# Interface edits in a minibinder against tryptophan synthase subunit alpha

The target is a protein from Actinomadura annotated as tryptophan synthase subunit alpha; the sequence used may be a single domain of it. Its binding site consists of helices and adjoining loops, faced mainly by helices 3 and 4 of a 93-residue minibinder.

Target sequence: MSSPDELIRLSPDEAFVLYDFAHRLVLDISAKEVEAIFEDRGEWMALSSVLGQLETRLPQIFMPDYRERLHAARVRLRPLGDQADEEYGADEGC

Starting binder: SEEEEKAKKAREELAKEIEKKLMKKMEEKVTDKVRKKMGDEMIERVEDNIEHAAKRYGLILKYAGMSKAEIARLAVAHFEKGLEELIDYVMSQ

Structure prediction before any mutation:
Amino acid sequence: MSSPDELIRLSPDEAFVLYDFAHRLVLDISAKEVEAIFEDRGEWMALSSVLGQLETRLPQIFMPDYRERLHAARVRLRPLGDQADEEYGADEGC
Amino acid sequence: SEEEEKAKKAREELAKEIEKKLMKKMEEKVTDKVRKKMGDEMIERVEDNIEHAAKRYGLILKYAGMSKAEIARLAVAHFEKGLEELIDYVMSQ
């Protein structure tokens, strides 16, 4: 008999950042460098399944300020002490 | 090889078919009132998502034992669910 499905709880920030990461990997599988990351096509299928489920729950992926929202979510997920106020895209120490 | 090119063309044809189905679903669900509330930039994001999703579902033909019809039905069902969630969010603002 089959086992029950596994359930995972993600914060909104975790879900959004994971979506963006997975979307780039799953969509660009035909690129040679991306294909090399996957050891087996089952890994692509599993990640694609996760991506599909996230797409049904995240209105923010359709927002015009997607990049700004993504950056903010990434910053909030960084370890404490690494969430300093940085300007997006700014160079420092030059 | 010739067999790899035929398989690639089949996946691309499936992706185009799915893209058409998803665009039709968007046109059915995104009424004039909803479209005005979303704005042009959000509509463009939805259209980009349709293109990317269609490509992804076309690639499933390579990796799964699903028929083209099953893949297309899955694509439409997932897109419709996500689009309904987006519409609910936008209309609640």
């Amino acid at each position: 008999m089959s086992s029950p499905d596994e359930l995972i709880r993600l914060s909104p920030d975790e879900a959004f950042v994971l979506y963006d990461f997975a979307h780039r990997l799953v969509l660009d599988i035909s690129a040679k460098e991306v294909e090399a990351i996957f050891e087996d096509r089952g890994e692509w299928m599993a990640l694609s399944s996760v991506l599909g489920q996230l797409e049904t729950r995240l209105p923010q992926i359709f927002m015009p300020d997607y990049r700004e929202r993504l950056h903010a979510a990434r910053v909030r997920l960084r370890p404490l002490g690494d969430q300093a106020d940085e300007e997006y895209g700014a160079d420092e120490g030059c | 090889s010739e067999e790899e090119e035929k398989a690639k063309k089949a996946r691309e044809e499936l992706a185009k078919e799915i893209e058409k189905k998803l665009m039709k679903k968007m046109e059915e669900k995104v009424t004039d009132k909803v479209r005005k509330k979303m704005g042009d930039e959000m509509i463009e994001r939805v259209e980009d998502n349709i293109e990317h999703a269609a490509k992804r579902y076309g690639l499933i033909l390579k990796y799964a034992g699903m028929s083209k019809a099953e893949i297309a039905r899955l694509a439409v069902a997932h897109f419709e669910k996500g689009l309904e969630e987006l519409i609910d969010y936008v209309m609640s603002q």

All structures and binding effects described here are computed, and none is measured. Each round edits the current lead, the best design so far, beginning with the starting binder.

## 1. L59K/Y63F

On binder helix 3, Leu59 rests against target Ile29 and Trp44, and Tyr63 against target Arg41, Trp44 and Met45. Predicted binding after L59K/Y63F deteriorates, and the edits are dropped. The variant has no reliable modelled placement, so contacts cannot explain the loss or assign it to either edit.

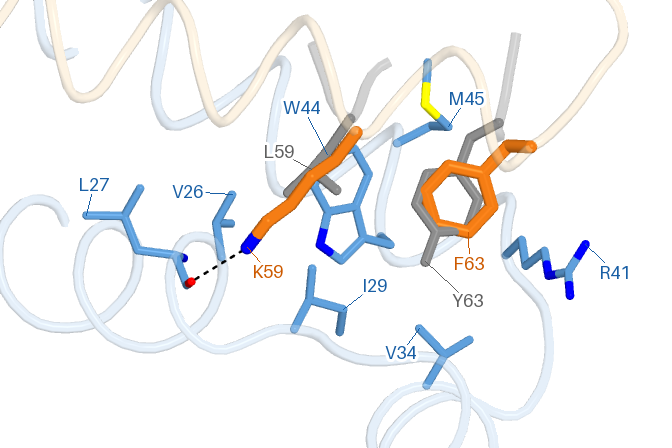
L59K/Y63F near target Ile29, Arg41, Trp44 and Met45, with old side chains gray, new ones orange and target residues blue. These views use one predicted model apiece and draw its polar contacts as dashes; the description keeps to bonds found in a majority of the models.

## 2. G82V

Binder Gly82, on helix 4, only grazes target Glu55 and Thr56. Against the current lead, the G82V variant's predicted hold is far firmer, and it becomes the lead. Valine packs against both residues and target Phe62. Elsewhere, binder Arg45, Asn49 and Lys55 gain hydrogen bonds to the target. The compact nonpolar branch probably fills a gap, and replacing glycine may also steady the helix.

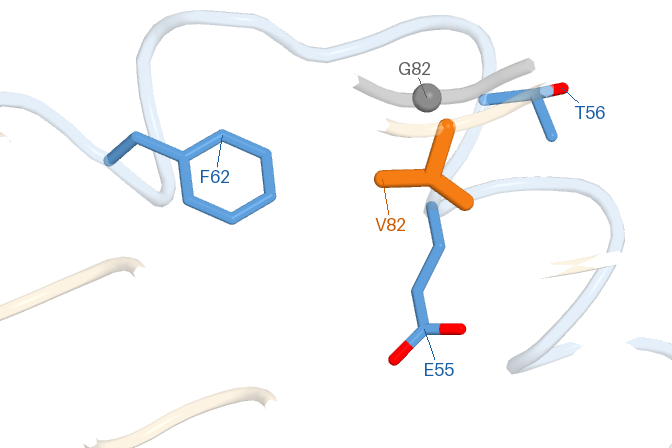
G82V beside target Glu55, Thr56 and Phe62.

## 3. M42Q/I60M

On binder helix 3, Met42 touches target Phe62, and Ile60 touches target Trp44. Predicted binding with M42Q/I60M worsens, so the lead stands. Gln42 hydrogen-bonds to the Phe62 backbone and Met60 still meets Trp44, but the three hydrogen bonds gained in round 2 disappear. Their loss may outweigh a new salt bridge from binder Lys62 to target Glu35.

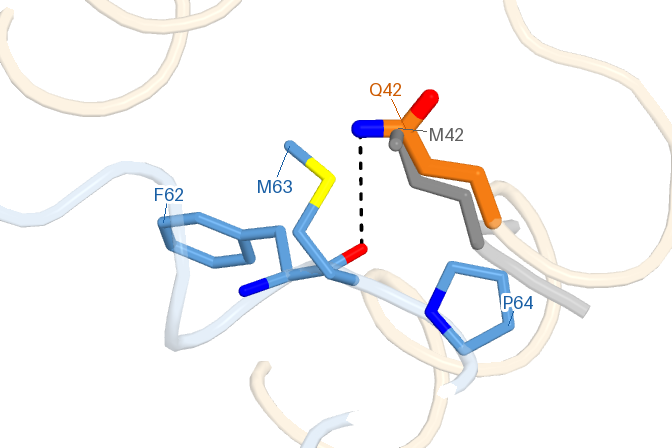
M42Q beside target Phe62, Met63 and Pro64.

## 4. L86D

Binder Leu86, on helix 4, lies against target Pro59 and Phe62. The computed effect of L86D on binding is strongly unfavorable, and the edit is discarded. No dependable bound arrangement emerges. A likely cause is the cost of stripping water from a carboxylate to place it against two nonpolar rings.

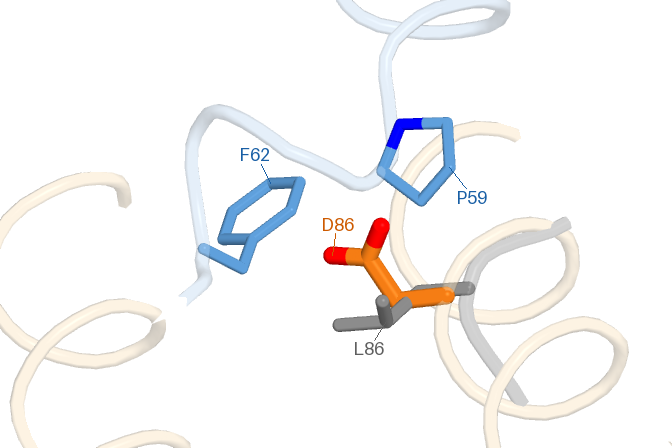
L86D laid onto the earlier design's pose, with target Pro59 and Phe62.

## 5. N49F/E85F

Binder Asn49, on helix 3, hydrogen-bonds to target Glu55 and touches Phe62, while binder Glu85, on helix 4, just brushes target Thr56. Predicted binding after N49F/E85F improves, and both edits are carried forward. Phe49 lies against target Glu55, Ile61 and Phe62, and Phe85 covers target Thr56 through Pro59. The broader aromatic packing plausibly outweighs the lost contacts, including those of binder Met42 and Val46 with Phe62, though neither edit can be credited alone.

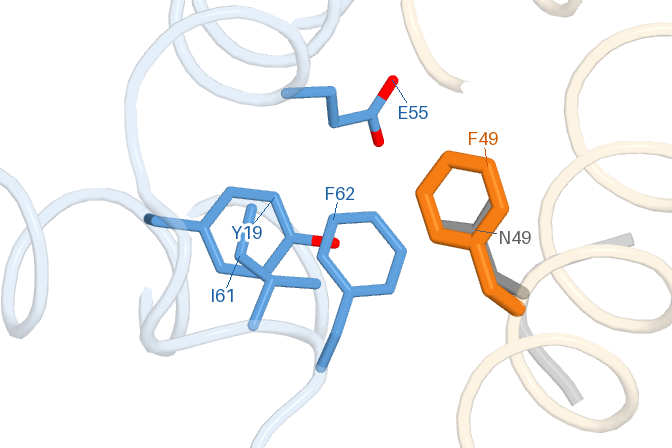
N49F among target Tyr19, Glu55, Ile61 and Phe62.

## 6. R45Y/V82Y

Binder Arg45, on helix 3, hydrogen-bonds to the backbone of target Ile61 and contacts Phe62, Met63 and Tyr66. Binder Val82 meets target Glu55 and Phe62. The R45Y/V82Y variant's modelled hold is far looser than the current lead's, and it is set aside. Each tyrosine reaches only Phe62, and binder Glu41, Met42 and Phe49 each lose a contact. Loss of arginine's hydrogen bond, crowding at position 82, or both could be responsible.

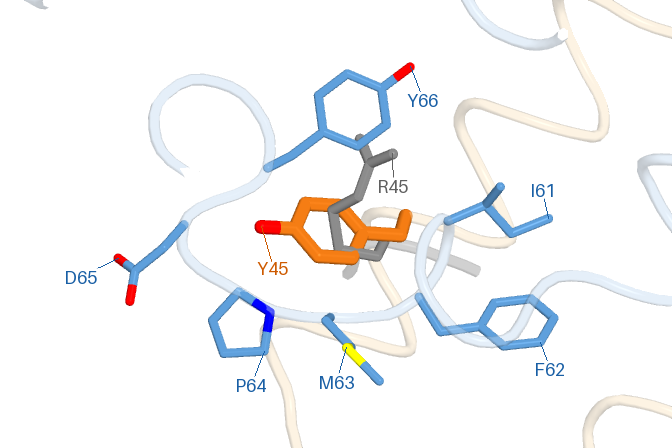
R45Y beside target Ile61 through Tyr66.

## 7. H52S/L86F

Binder His52, on helix 3, contacts target His23 and Leu27, and binder Leu86 contacts target Phe62. Predicted binding with H52S/L86F holds, leaving the lead unchanged. Ser52 hydrogen-bonds to His23, while Phe86 spans target Pro59, Phe62 and Met63. Both edits may be tolerated, or added packing at one site may offset its loss at the other.

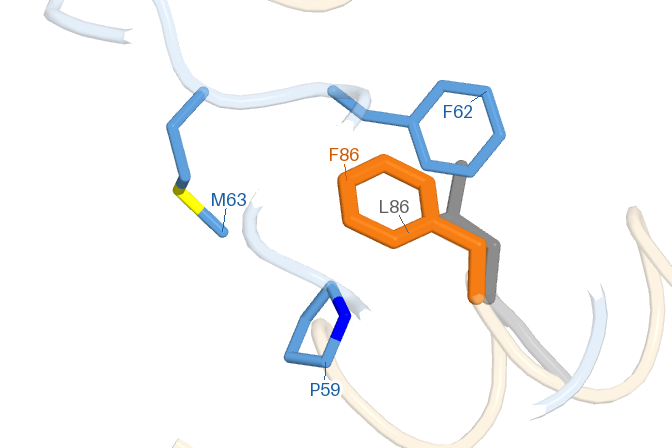
L86F beside target Pro59, Phe62 and Met63.

## 8. E41F/K55I

On binder helix 3, Glu41 touches target Pro64, and Lys55 touches target Leu27. The predicted effect of E41F/K55I on binding is negligible, and neither edit is kept. Each new side chain meets the same single partner, suggesting that the extra hydrophobic surface finds little more to cover.

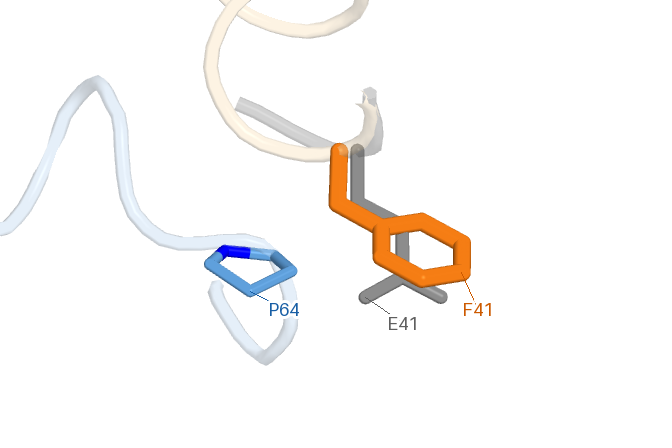
E41F next to target Pro64.

## 9. A64S

Binder Ala64, in the loop after helix 3, sits against target Met45. Computed binding after A64S remains comparable, and the lead stands. Serine keeps that contact, apparently being small enough to fit while its hydroxyl adds no bond to the target.

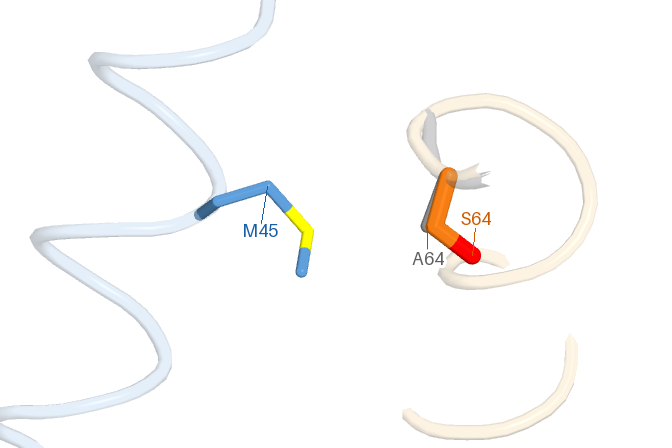
A64S next to target Met45.

## 10. L86A/Y89R

On binder helix 4, Leu86 meets target Phe62, and Tyr89 covers target Pro59 and Met63. Compared with the current lead, the L86A/Y89R variant's predicted hold is far looser, and it is dropped. Ala86 still touches Phe62 and Arg89 touches Pro59, but target Met63 loses contact with binder positions 89 and 42. A smaller side chain and a charged one together probably cover this nonpolar patch poorly.

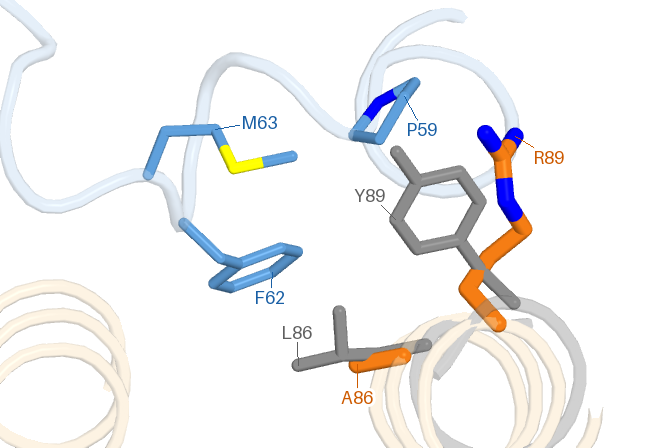
L86A/Y89R beside target Pro59, Phe62 and Met63.

## 11. E41A

Binder Glu41 contacts only target Pro64. Modelled binding with E41A holds, and the lead is retained. Alanine preserves the contact, which, together with round 8, suggests that neither charge nor size matters much here.

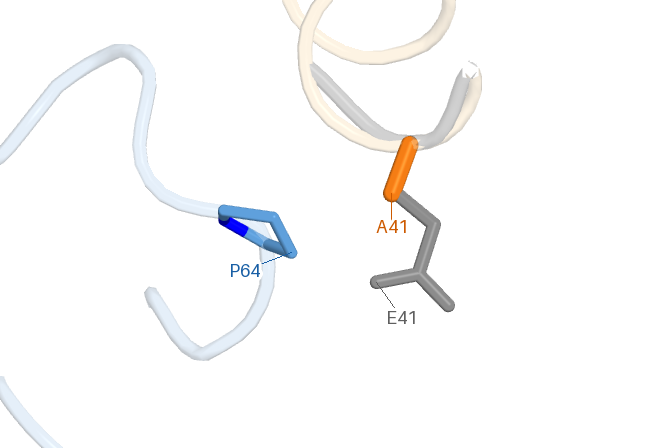
E41A next to target Pro64.

## 12. L59K/H78Q

Binder Leu59 rests on target Ile29 and Trp44. Binder His78, on helix 4, touches target Gly52 and hydrogen-bonds to Glu55. The expected effect of L59K/H78Q on binding is neutral, so the lead stays. Lys59 retains Trp44 and hydrogen-bonds to the backbone of target Val26 and Leu27, while Gln78 bonds to Glu55 and the Gly52 backbone. These bonds may balance losses elsewhere, including binder Lys62's salt bridge to target Glu35. Lysine at 59, also part of round 1, thus appears tolerable in this setting.

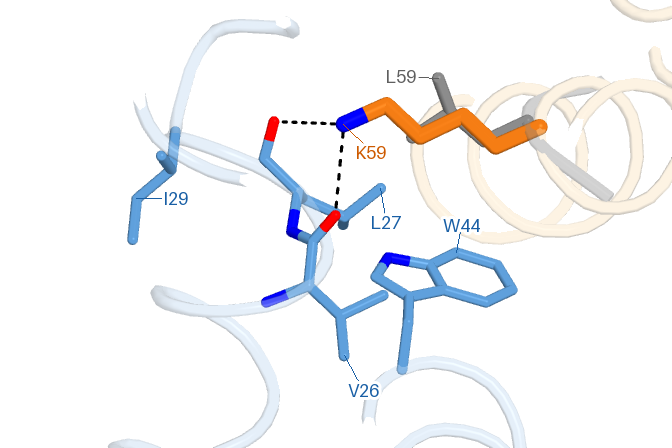
L59K among target Val26, Leu27, Ile29 and Trp44.

## 13. I60Y/G65D

Binder Ile60 touches target Trp44, while binder Gly65, in the loop, has no consistent target partner. Predicted binding after I60Y/G65D improves, and the variant becomes the current lead. Tyr60 lies across target Trp44, Met45 and Ser48 and hydrogen-bonds to that serine. Binder Asp65 forms a salt bridge with target Arg41. The wider packing, the new polar pairings, or both may account for the gain.

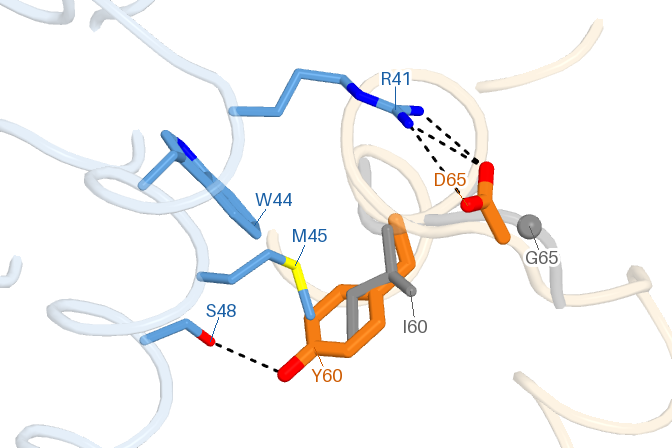
I60Y/G65D beside target Arg41, Trp44, Met45 and Ser48.

## 14. L59I

Binder Leu59 still contacts target Ile29 and Trp44. The L59I variant's predicted hold is neither firmer nor looser than the current lead's, and leucine stays. Isoleucine keeps both partners and adds target Leu27, probably supplying much the same nonpolar bulk.

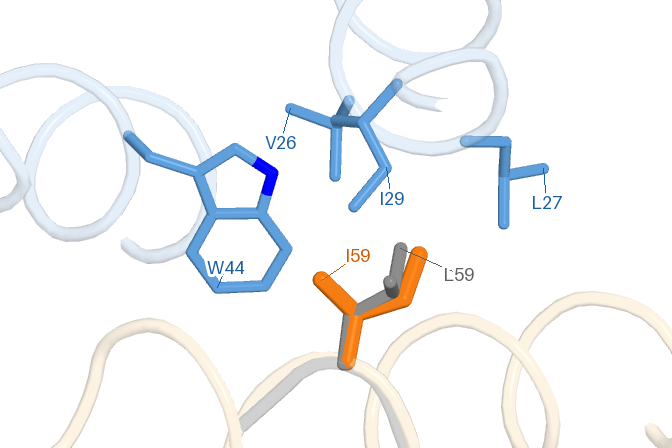
L59I among target Val26, Leu27, Ile29 and Trp44.

## 15. H52Q

Binder His52 lies against target His23 and Leu27. Computed binding with H52Q holds, and the edit is not adopted. Glutamine reaches both residues, so the histidine ring seems dispensable, consistent with round 7.

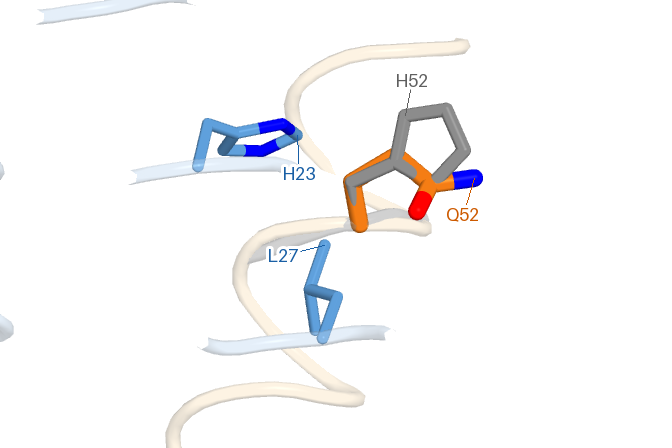
H52Q beside target His23 and Leu27.

## 16. Y60K/Y89W

Binder Tyr60 contacts target Trp44, Met45 and Ser48, and binder Tyr89 contacts target Pro59 and Met63. The predicted effect of Y60K/Y89W on binding is negligible, and the lead is unchanged. Lys60 retains only Trp44, whereas Trp89 keeps both partners. Tryptophan may compensate for the loss, or the gain in round 13 may depend little on Tyr60.

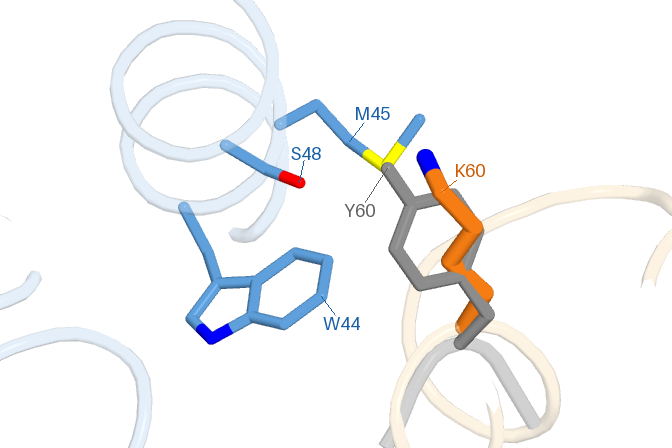
Y60K beside target Trp44, Met45 and Ser48.

## 17. Y63F/L86F

Binder Tyr63 sits among target Ile29, Arg41, Trp44 and Met45, and binder Leu86 meets target Phe62. Modelled binding after Y63F/L86F remains comparable, so neither edit is kept. Phe63 preserves the tyrosine's contacts, suggesting that the hydroxyl is unnecessary here. Phe86 again extends to target Pro59 and Met63 without evident benefit.

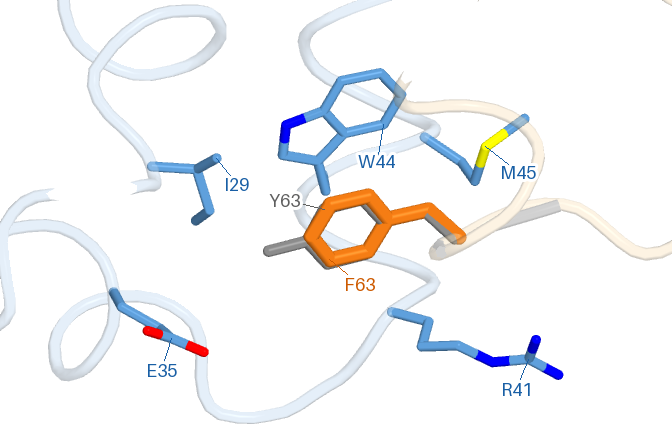
Y63F among target Ile29, Glu35, Arg41, Trp44 and Met45.

## 18. Y63M

Binder Tyr63, facing target Ile29, Arg41, Trp44 and Met45, is now edited alone. The Y63M variant's predicted hold roughly matches that of the current lead, which is retained. Methionine reaches the same partners, so nonpolar bulk seems sufficient without a ring. Nearby, binder Lys62 trades its salt bridge to target Glu35 for a backbone hydrogen bond to target Arg41.

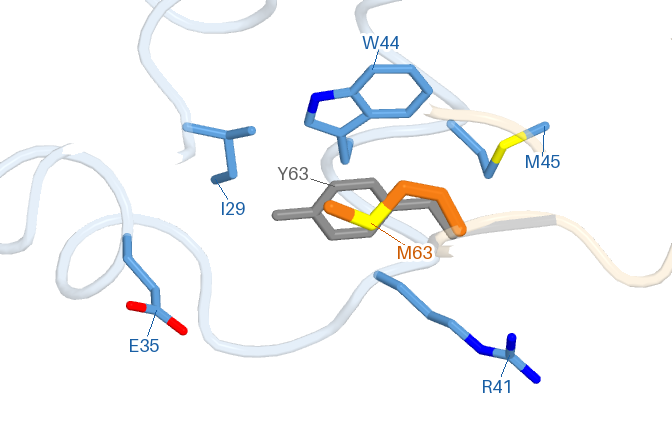
Y63M among target Ile29, Glu35, Arg41, Trp44 and Met45.

## Final design and target preferences

The best design is the round 13 variant, carrying N49F/I60Y/G65D/G82V/E85F. It is predicted to bind far better than the starting binder, with a confidently modelled interface.

Final binder: SEEEEKAKKAREELAKEIEKKLMKKMEEKVTDKVRKKMGDEMIERVEDFIEHAAKRYGLYLKYADMSKAEIARLAVAHFEKVLEFLIDYVMSQ

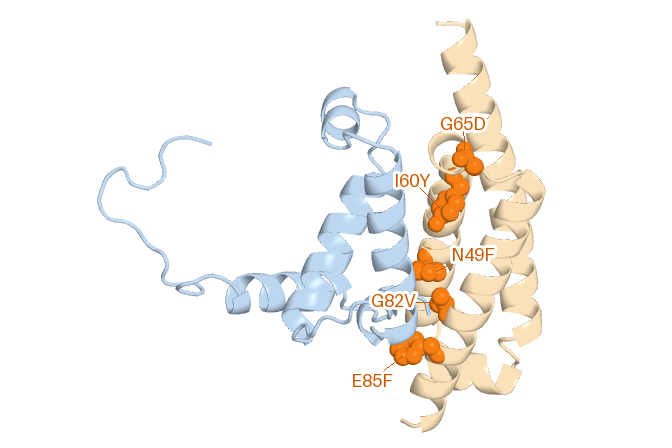
The whole final complex, with the target pale blue, the binder pale orange and side chains that differ from the start as orange spheres.

The predictions favor close nonpolar coverage of the target from Glu55 to Met63, especially Pro59 and Phe62. On the binder, this means a compact valine at 82, the clearest single gain, with leucine or phenylalanine at 86, an aromatic residue at 89, and the phenylalanine pair at 49 and 85. Binder Met42 and Arg45 complete this patch and appear worth keeping, although neither is varied alone.

Around target Trp44 and Met45, the predictions favor binder Tyr60 and Asp65 as a pair, with the acid facing target Arg41. Binder position 63 accepts tyrosine, phenylalanine or methionine, and 59 accepts leucine or isoleucine, with lysine depending on context. Binder positions 41, 52, 55 and 64 respond little to the edits tried.

The predictions argue most directly against aspartate at binder position 86. They also strongly disfavor L86A/Y89R and R45Y/V82Y, and to a lesser degree M42Q/I60M and, in the starting binder, L59K/Y63F. All the largest predicted losses involve the surface around target Phe62, where side-chain size and polarity appear to matter most.